The target is a HutD-family protein from Xanthomonadaceae.

Target sequence: MVADLPAPQVLPAHEHRRERWRNGLGWTRQIMAWPAGDAHWLWRLSVAEIEQPAPYSTFPGVDREHVLLEGEGLRLRFGDGRLEALDPPGGRARFAGEVPVTGEPLGGRAVALNLMWRRDAFQAELLHRPLVGPMLFFAGGAETWLLYLRSGQARFDAASGLAPMAQGDAAVLAAPARRRFLLDGGGELLAMRLRLRTPG

Starting nanobody, numbered sequentially along the chain: QVQLQESGGGLVQPGGSLRLSCAASGLVGYPISMSWYRQAPGKERELVATTWIRTGSTQYADSVKGRFTISRDNAKNTVSLQMNSLKPEDTAVYYCNLLAVVSGTLEEYWGQGTQVTVSS

Predicted starting complex, target first:
Amino acid sequence: MVADLPAPQVLPAHEHRRERWRNGLGWTRQIMAWPAGDAHWLWRLSVAEIEQPAPYSTFPGVDREHVLLEGEGLRLRFGDGRLEALDPPGGRARFAGEVPVTGEPLGGRAVALNLMWRRDAFQAELLHRPLVGPMLFFAGGAETWLLYLRSGQARFDAASGLAPMAQGDAAVLAAPARRRFLLDGGGELLAMRLRLRTPG
Amino acid sequence: QVQLQESGGGLVQPGGSLRLSCAASGLVGYPISMSWYRQAPGKERELVATTWIRTGSTQYADSVKGRFTISRDNAKNTVSLQMNSLKPEDTAVYYCNLLAVVSGTLEEYWGQGTQVTVSS
């Protein structure tokens, strides 16, 4: 039987629930975890707010991609001694969830997008794209798209029934069989393609 | 065609142990995880433990951490749940779950369940 898919939908920024980290050193605004439930998600999209150096939770079996959204920069200090700098605009890093990492904001509060996925289930591709008019997305079967609108405004084709996107909004595009979604507008878009792994 | 068969349930006194097994047959595809869920009367089904096939990582619900151990026998396509220090609140029907990619789609399979009752 096909597992339930997330419904295609816009996830407005004002509905992203903010939670304090257990260590008290940052905040997470969860956009969506799929499937729903704390322990069994296969991918998760969130925004981290980091006001001071803070260790991140580790996630065995999970890969992560982190993208700076706001702030003067974010330094990632890994447990193996490696340093990665996320500089504005849109600096990013991909890393294994098993590796200990401390996020160190440069010059105050940093805000970063956080895409996580089970490496057993998915491969992920994150694309930063200027949105200048219409952009076409195909989702279905093996492919899910997650969108985050960094700036600007956009709307989907009327037949989709999806709400328009404003700055900071996210969207999930998924379908059981291949389906076309047309997003039209202007701004800066982060587009994340999650593709189910296949053997061989 | 995929079938999951649970076994090992029964009646046990508090503090006792049980070992559940789940045998999978008819697998055609790329398995991702095998899990145990449980459902007590009047409650929603909840995740108990997961083993991820490729990485071997495991996850446990907080309520069973340190008492339950999930393990897999690669050669036999079976997953087991060793349940120690059982409590009355562990009473439930326990279900085996398989998540796999089959022909480019994500498929989920459930067993019929096995009853575990913890009572004096």

All structures and outcomes below come from computation, so they are plausible predictions that no experiment has checked.

Round 1 makes Ser33Gln + Ser35Thr + Ser57Asp + Thr105Tyr in the nanobody, and the score is about level with the start. Asp57 in CDR2 turns a glancing contact into packing on target Pro60 and a salt bridge with target Arg118, while Tyr105 in CDR3 reaches target Gly141. The CDR1 replacements add little, and binder Trp52 loses target Leu42. Gains and losses may cancel, and the start remains the working design.

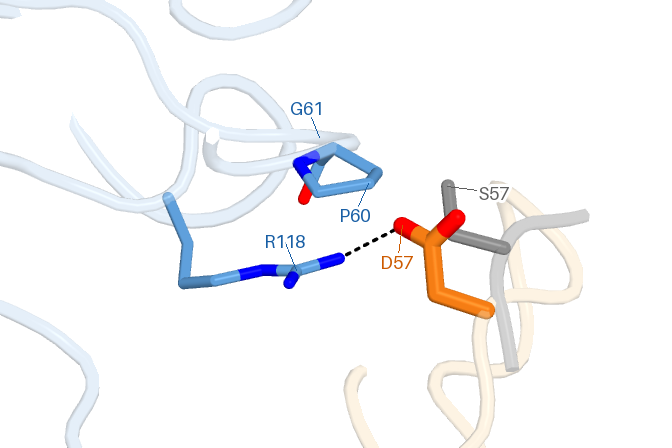
Ser57Asp near target Pro60, Gly61 and Arg118, with the old side chain gray, the new one orange and the target's residues blue. The close-ups each come from a single predicted structure, whose polar contacts are dashed; the text follows the consensus of the predictions, so the two can differ.

Round 2, Tyr30Phe + Ser35Glu + Glu107Leu + Tyr109Gln, is inferior by the score. The model can no longer place the binder reliably. Tyr30 had rested on target Pro199, and Glu107 in CDR3 had hydrogen-bonded to the backbone of target Met1 and Val2, which a leucine side chain cannot do. With four replacements at once, the cause stays open.

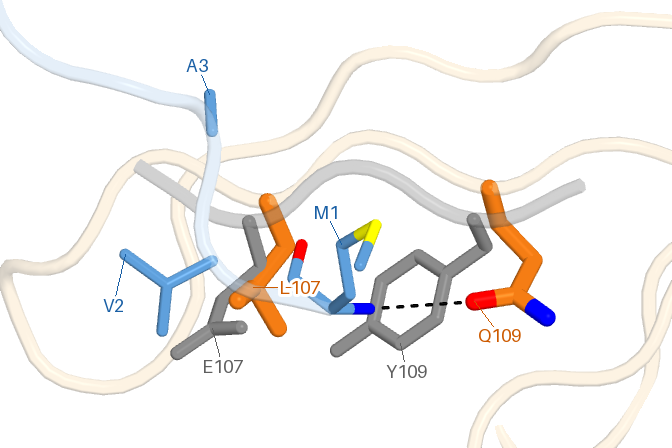
Glu107Leu + Tyr109Gln beside target Met1, Val2 and Ala3.

Round 3 tries Trp52Glu alone, which is far inferior by the score. In the working design, this CDR2 tryptophan lies against target Leu42 and Arg118. With glutamate, no convincing complex emerges. A negative charge might seem a good partner for the arginine, but the broad aromatic surface apparently matters more.

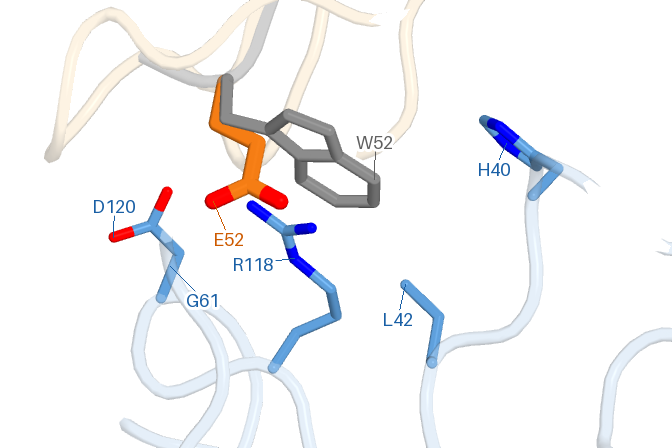
Trp52Glu laid onto the earlier design's pose, with target His40, Leu42, Gly61, Arg118 and Asp120.

Leu106Ile, in round 4, leaves the score essentially unchanged. This CDR3 residue keeps its backbone hydrogen bond with target Ala3 and its packing on target Trp34 and Leu196, giving up only the packing on Ala3. The greasy patch seems to accept either isomer, and leucine stays.

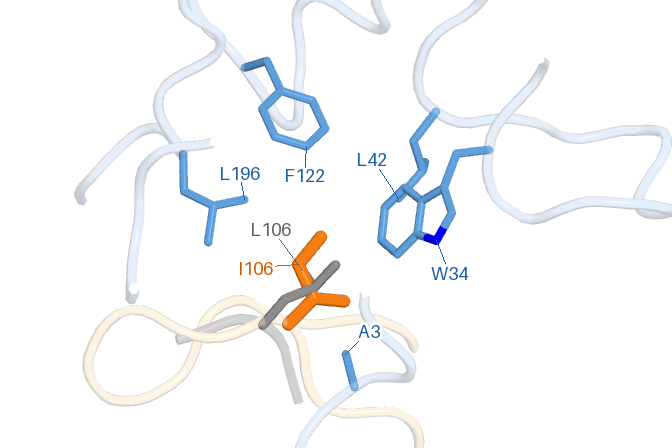
Leu106Ile among target Ala3, Trp34, Leu42, Phe122 and Leu196.

In round 5, Ser57Val is far superior by the score and becomes the working design. Serine only grazed target Pro60 and Gly61, whereas valine sits on the proline ring, a natural partner for a small nonpolar group. Elsewhere, binder Trp52 and Thr55 engage target Asp120 and Tyr30 reaches target Arg197, although Arg54 and Glu108 each lose some packing. Asp57 also reached Pro60 without a net gain, so the benefit may lie in nonpolar contact and a better-seated CDR2.

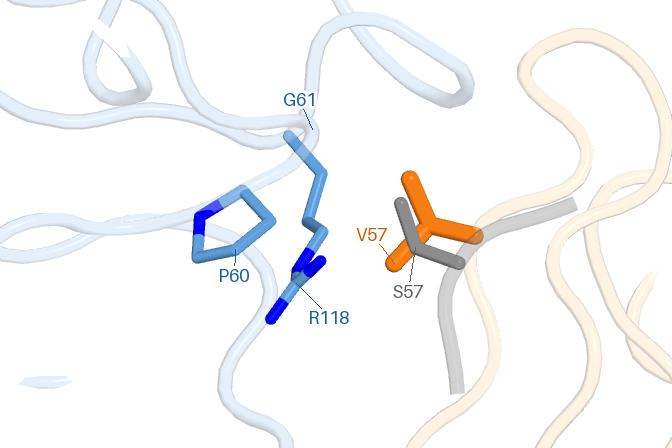
Ser57Val with target Pro60, Gly61 and Arg118.

Round 6 tests Leu106Phe, and by the score it is inferior. The ring touches more of the target, adding Val2, Leu42 and Phe122, but the backbone bond with Ala3 disappears. So do the hydrogen bonds from binder Glu107 and Glu108 to the target's N-terminus. The extra bulk probably pushes CDR3 out of alignment with that segment.

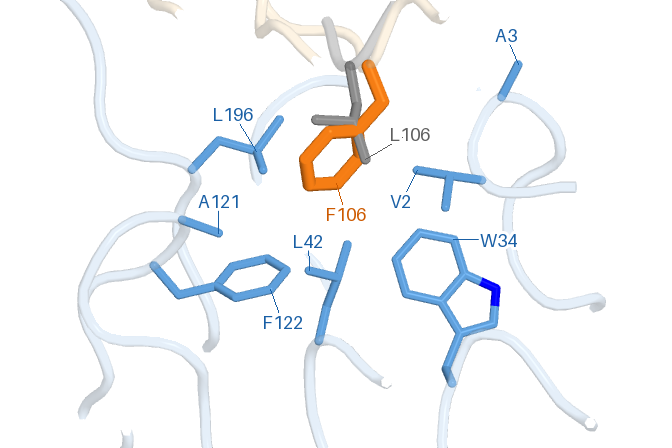
Leu106Phe with target Val2, Ala3, Trp34, Leu42, Ala121, Phe122 and Leu196.

Round 7 combines Thr58Ile + Ser103Leu + Glu107Tyr + Glu108Ser, proves superior by the score, and is carried forward. Tyr107 trades the glutamate's hydrogen bonds for packing along target Met1, Val2 and Ala3, and Ser108 gives up a backbone bond with Met1. Binder Leu106 switches its backbone partner from target Ala3 to Asp4, suggesting a shift in register, and Tyr37 replaces Thr50 in bonding to target His40. Positions 58 and 103 make no lasting contact before or after. Shedding two negative charges near target Asp4 could help, but no single replacement can be credited.

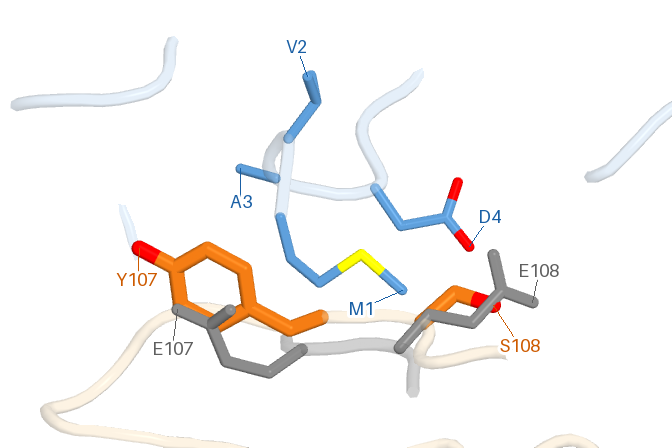
Glu107Tyr + Glu108Ser along target Met1, Val2, Ala3 and Asp4.

With Gly104Lys in round 8, the score hardly moves. This CDR3 position bonds to target Ala142 through its backbone, and lysine does the same without adding a contact. The side chain appears to matter little, so glycine stays.

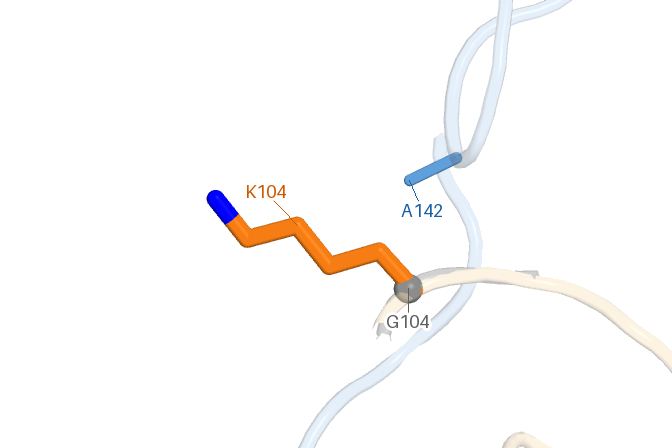
Gly104Lys next to target Ala142.

Round 9 brings Ile32Pro, a replacement far inferior by the score. Ile32 in CDR1 had packed against target Asp120 and Ala121, and the variant has no dependable binding mode. Proline shortens the nonpolar reach, restricts the backbone and removes an amide hydrogen, any of which could unsettle the loop.

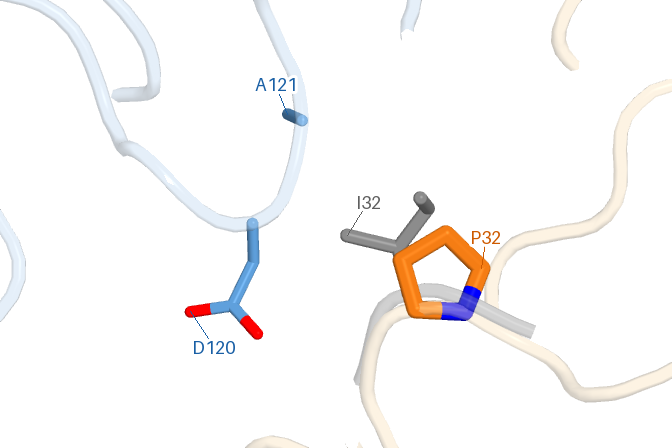
Ile32Pro laid onto the earlier design's pose, beside target Asp120 and Ala121.

Val57Thr, in round 10, comes out inferior by the score. Packing on target Pro60 is lost, as is the bond from binder Tyr37 to target His40. Threonine has nearly valine's shape, with a hydroxyl in place of one methyl, which supports the idea that this spot favors nonpolar character.

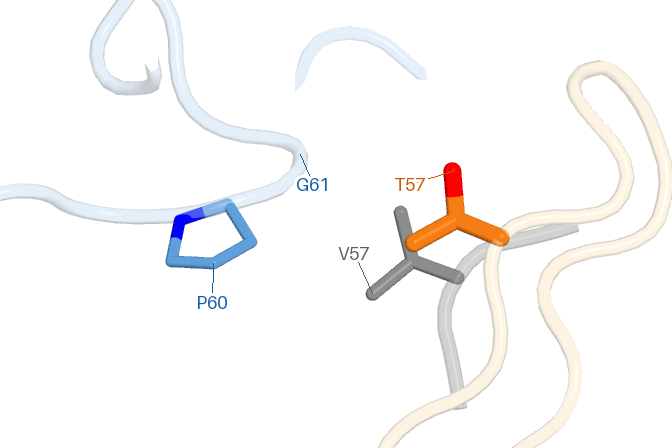
Val57Thr near target Pro60 and Gly61.

Round 11 introduces Tyr30Asp + Leu106Ile + Tyr107Phe + Ser108Val, and the score marks it as inferior. Ile106 and Phe107 preserve their predecessors' contacts, and Val108 packs on target Asp4. Asp30 keeps target Pro199 but loses Arg197 despite the opposite charge. Binder Ile32 also lets go of target Asp120, while Arg54 gains contacts with Asp120 and target Thr198. Weakened CDR1 packing is a plausible, though unisolated, cause.

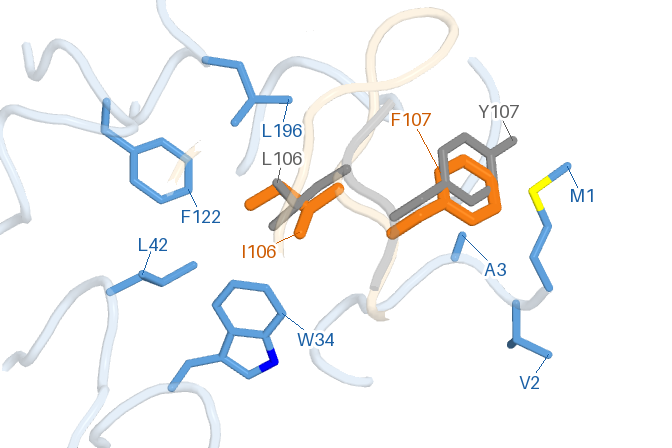
Leu106Ile + Tyr107Phe with target Met1, Val2, Ala3, Trp34, Leu42, Phe122 and Leu196.

For round 12, Arg54Leu + Gly104Asp + Tyr107Arg + Tyr109His roughly ties on score and is not adopted. Leu54 and Asp104 keep their backbone bonds to target Asp120 and Ala142, respectively, and add packing there. Meanwhile, Arg107 and His109 largely abandon the target's N-terminus, and binder Leu106 loses its bond with target Asp4. The two sets of effects may offset each other.

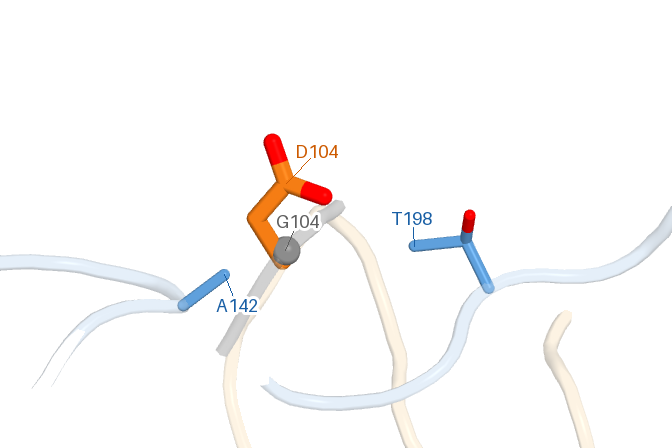
Gly104Asp with target Ala142 and Thr198.

Round 13 makes the single replacement Thr105Leu, which is superior by the score and joins the working design. Threonine packed only on target Ala3, while the longer leucine spans Ala3 and Gly141, both of which leave room for a nonpolar neighbor. Binder Ser108 also gains backbone and side-chain hydrogen bonds to target Asp4, so this stretch of CDR3 seems to settle more closely.

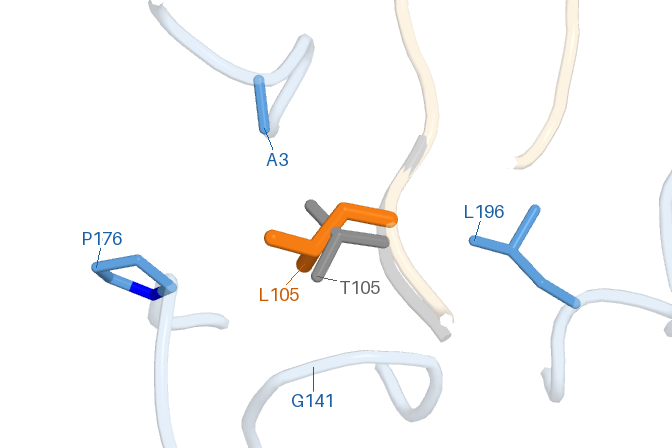
Thr105Leu among target Ala3, Gly141, Pro176 and Leu196.

Thr50Arg + Gln59Arg + Gly104Lys + Leu106Ile, in round 14, is inferior by the score. In CDR2, Arg50 hydrogen-bonds to target His40, but binder Ser33 and Trp52 lose that histidine. Gln59 had bonded to target Arg118, and Arg59 instead sets one positive charge beside another. In CDR3, Lys104 swaps its bond with target Ala142 for packing, Ile106 reaches target Phe122, and Ser108 loses its backbone bond to target Asp4. Both CDR3 replacements were neutral alone in earlier designs, making the arginines the likelier cause.

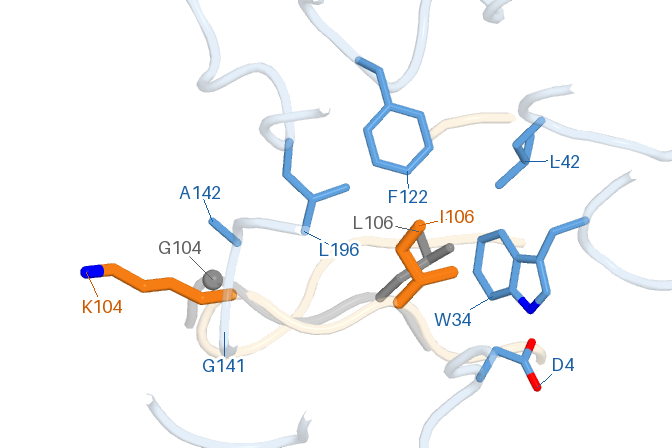
Leu106Ile + Gly104Lys with target Asp4, Trp34, Leu42, Phe122, Gly141, Ala142 and Leu196.

Round 15 applies Ile53Arg + Thr55Ser + Leu105Ile + Ser108Asn, and the result is far inferior by the score. Ser55 retains the hydrogen bonds to target Asp120 but, lacking threonine's methyl, no longer packs on it or on target Arg119. Ile105 loses target Gly141, Asn108 loses the backbone bond to target Asp4, and binder Ser33 and Thr50 release target His40. Position 53 stays marginal to the interface. Small losses may add up here, though the contacts do not single out a cause.

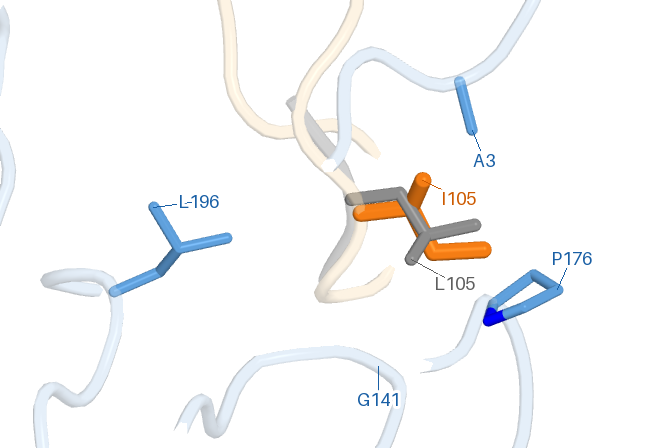
Leu105Ile with target Ala3, Gly141, Pro176 and Leu196.

The best design is the one from round 13, carrying Ser57Val + Thr58Ile + Ser103Leu + Thr105Leu + Glu107Tyr + Glu108Ser. It is far superior to the start by the score, and its interface is modelled with confidence.

Final sequence: QVQLQESGGGLVQPGGSLRLSCAASGLVGYPISMSWYRQAPGKERELVATTWIRTGVIQYADSVKGRFTISRDNAKNTVSLQMNSLKPEDTAVYYCNLLAVVLGLLYSYWGQGTQVTVSS

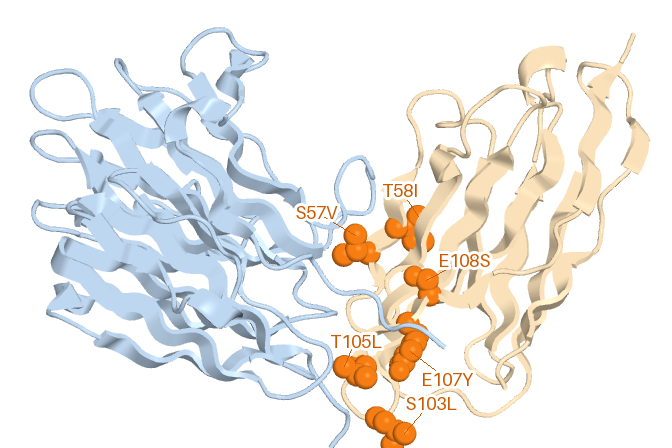
The whole final complex, with the target pale blue, the binder pale orange and side chains that differ from the start as orange spheres.

For this target, the predictions favor a large aromatic at binder position 52, against target His40, Leu42, Arg118 and Asp120, and a small nonpolar residue at 57, on target Pro60. Binder Ile32 and Thr55 flank target Asp120, Tyr30 covers target Arg197 and Pro199, and Gln59 gives target Arg118 a neutral partner. Small polar residues at 33, 35 and 50 surround target His40.

In CDR3, they favor leucine at 105, between target Ala3 and Gly141, and a medium aliphatic residue at 106, on target Trp34 and Leu196. Tyr107 and Ser108 suit the target's N-terminus, though they arrived as part of a group, and position 104 tolerates variation. The replacements to avoid are glutamate at 52, proline at 32, serine or threonine at 57, phenylalanine at 106 and, less certainly, arginines at 50 and 59.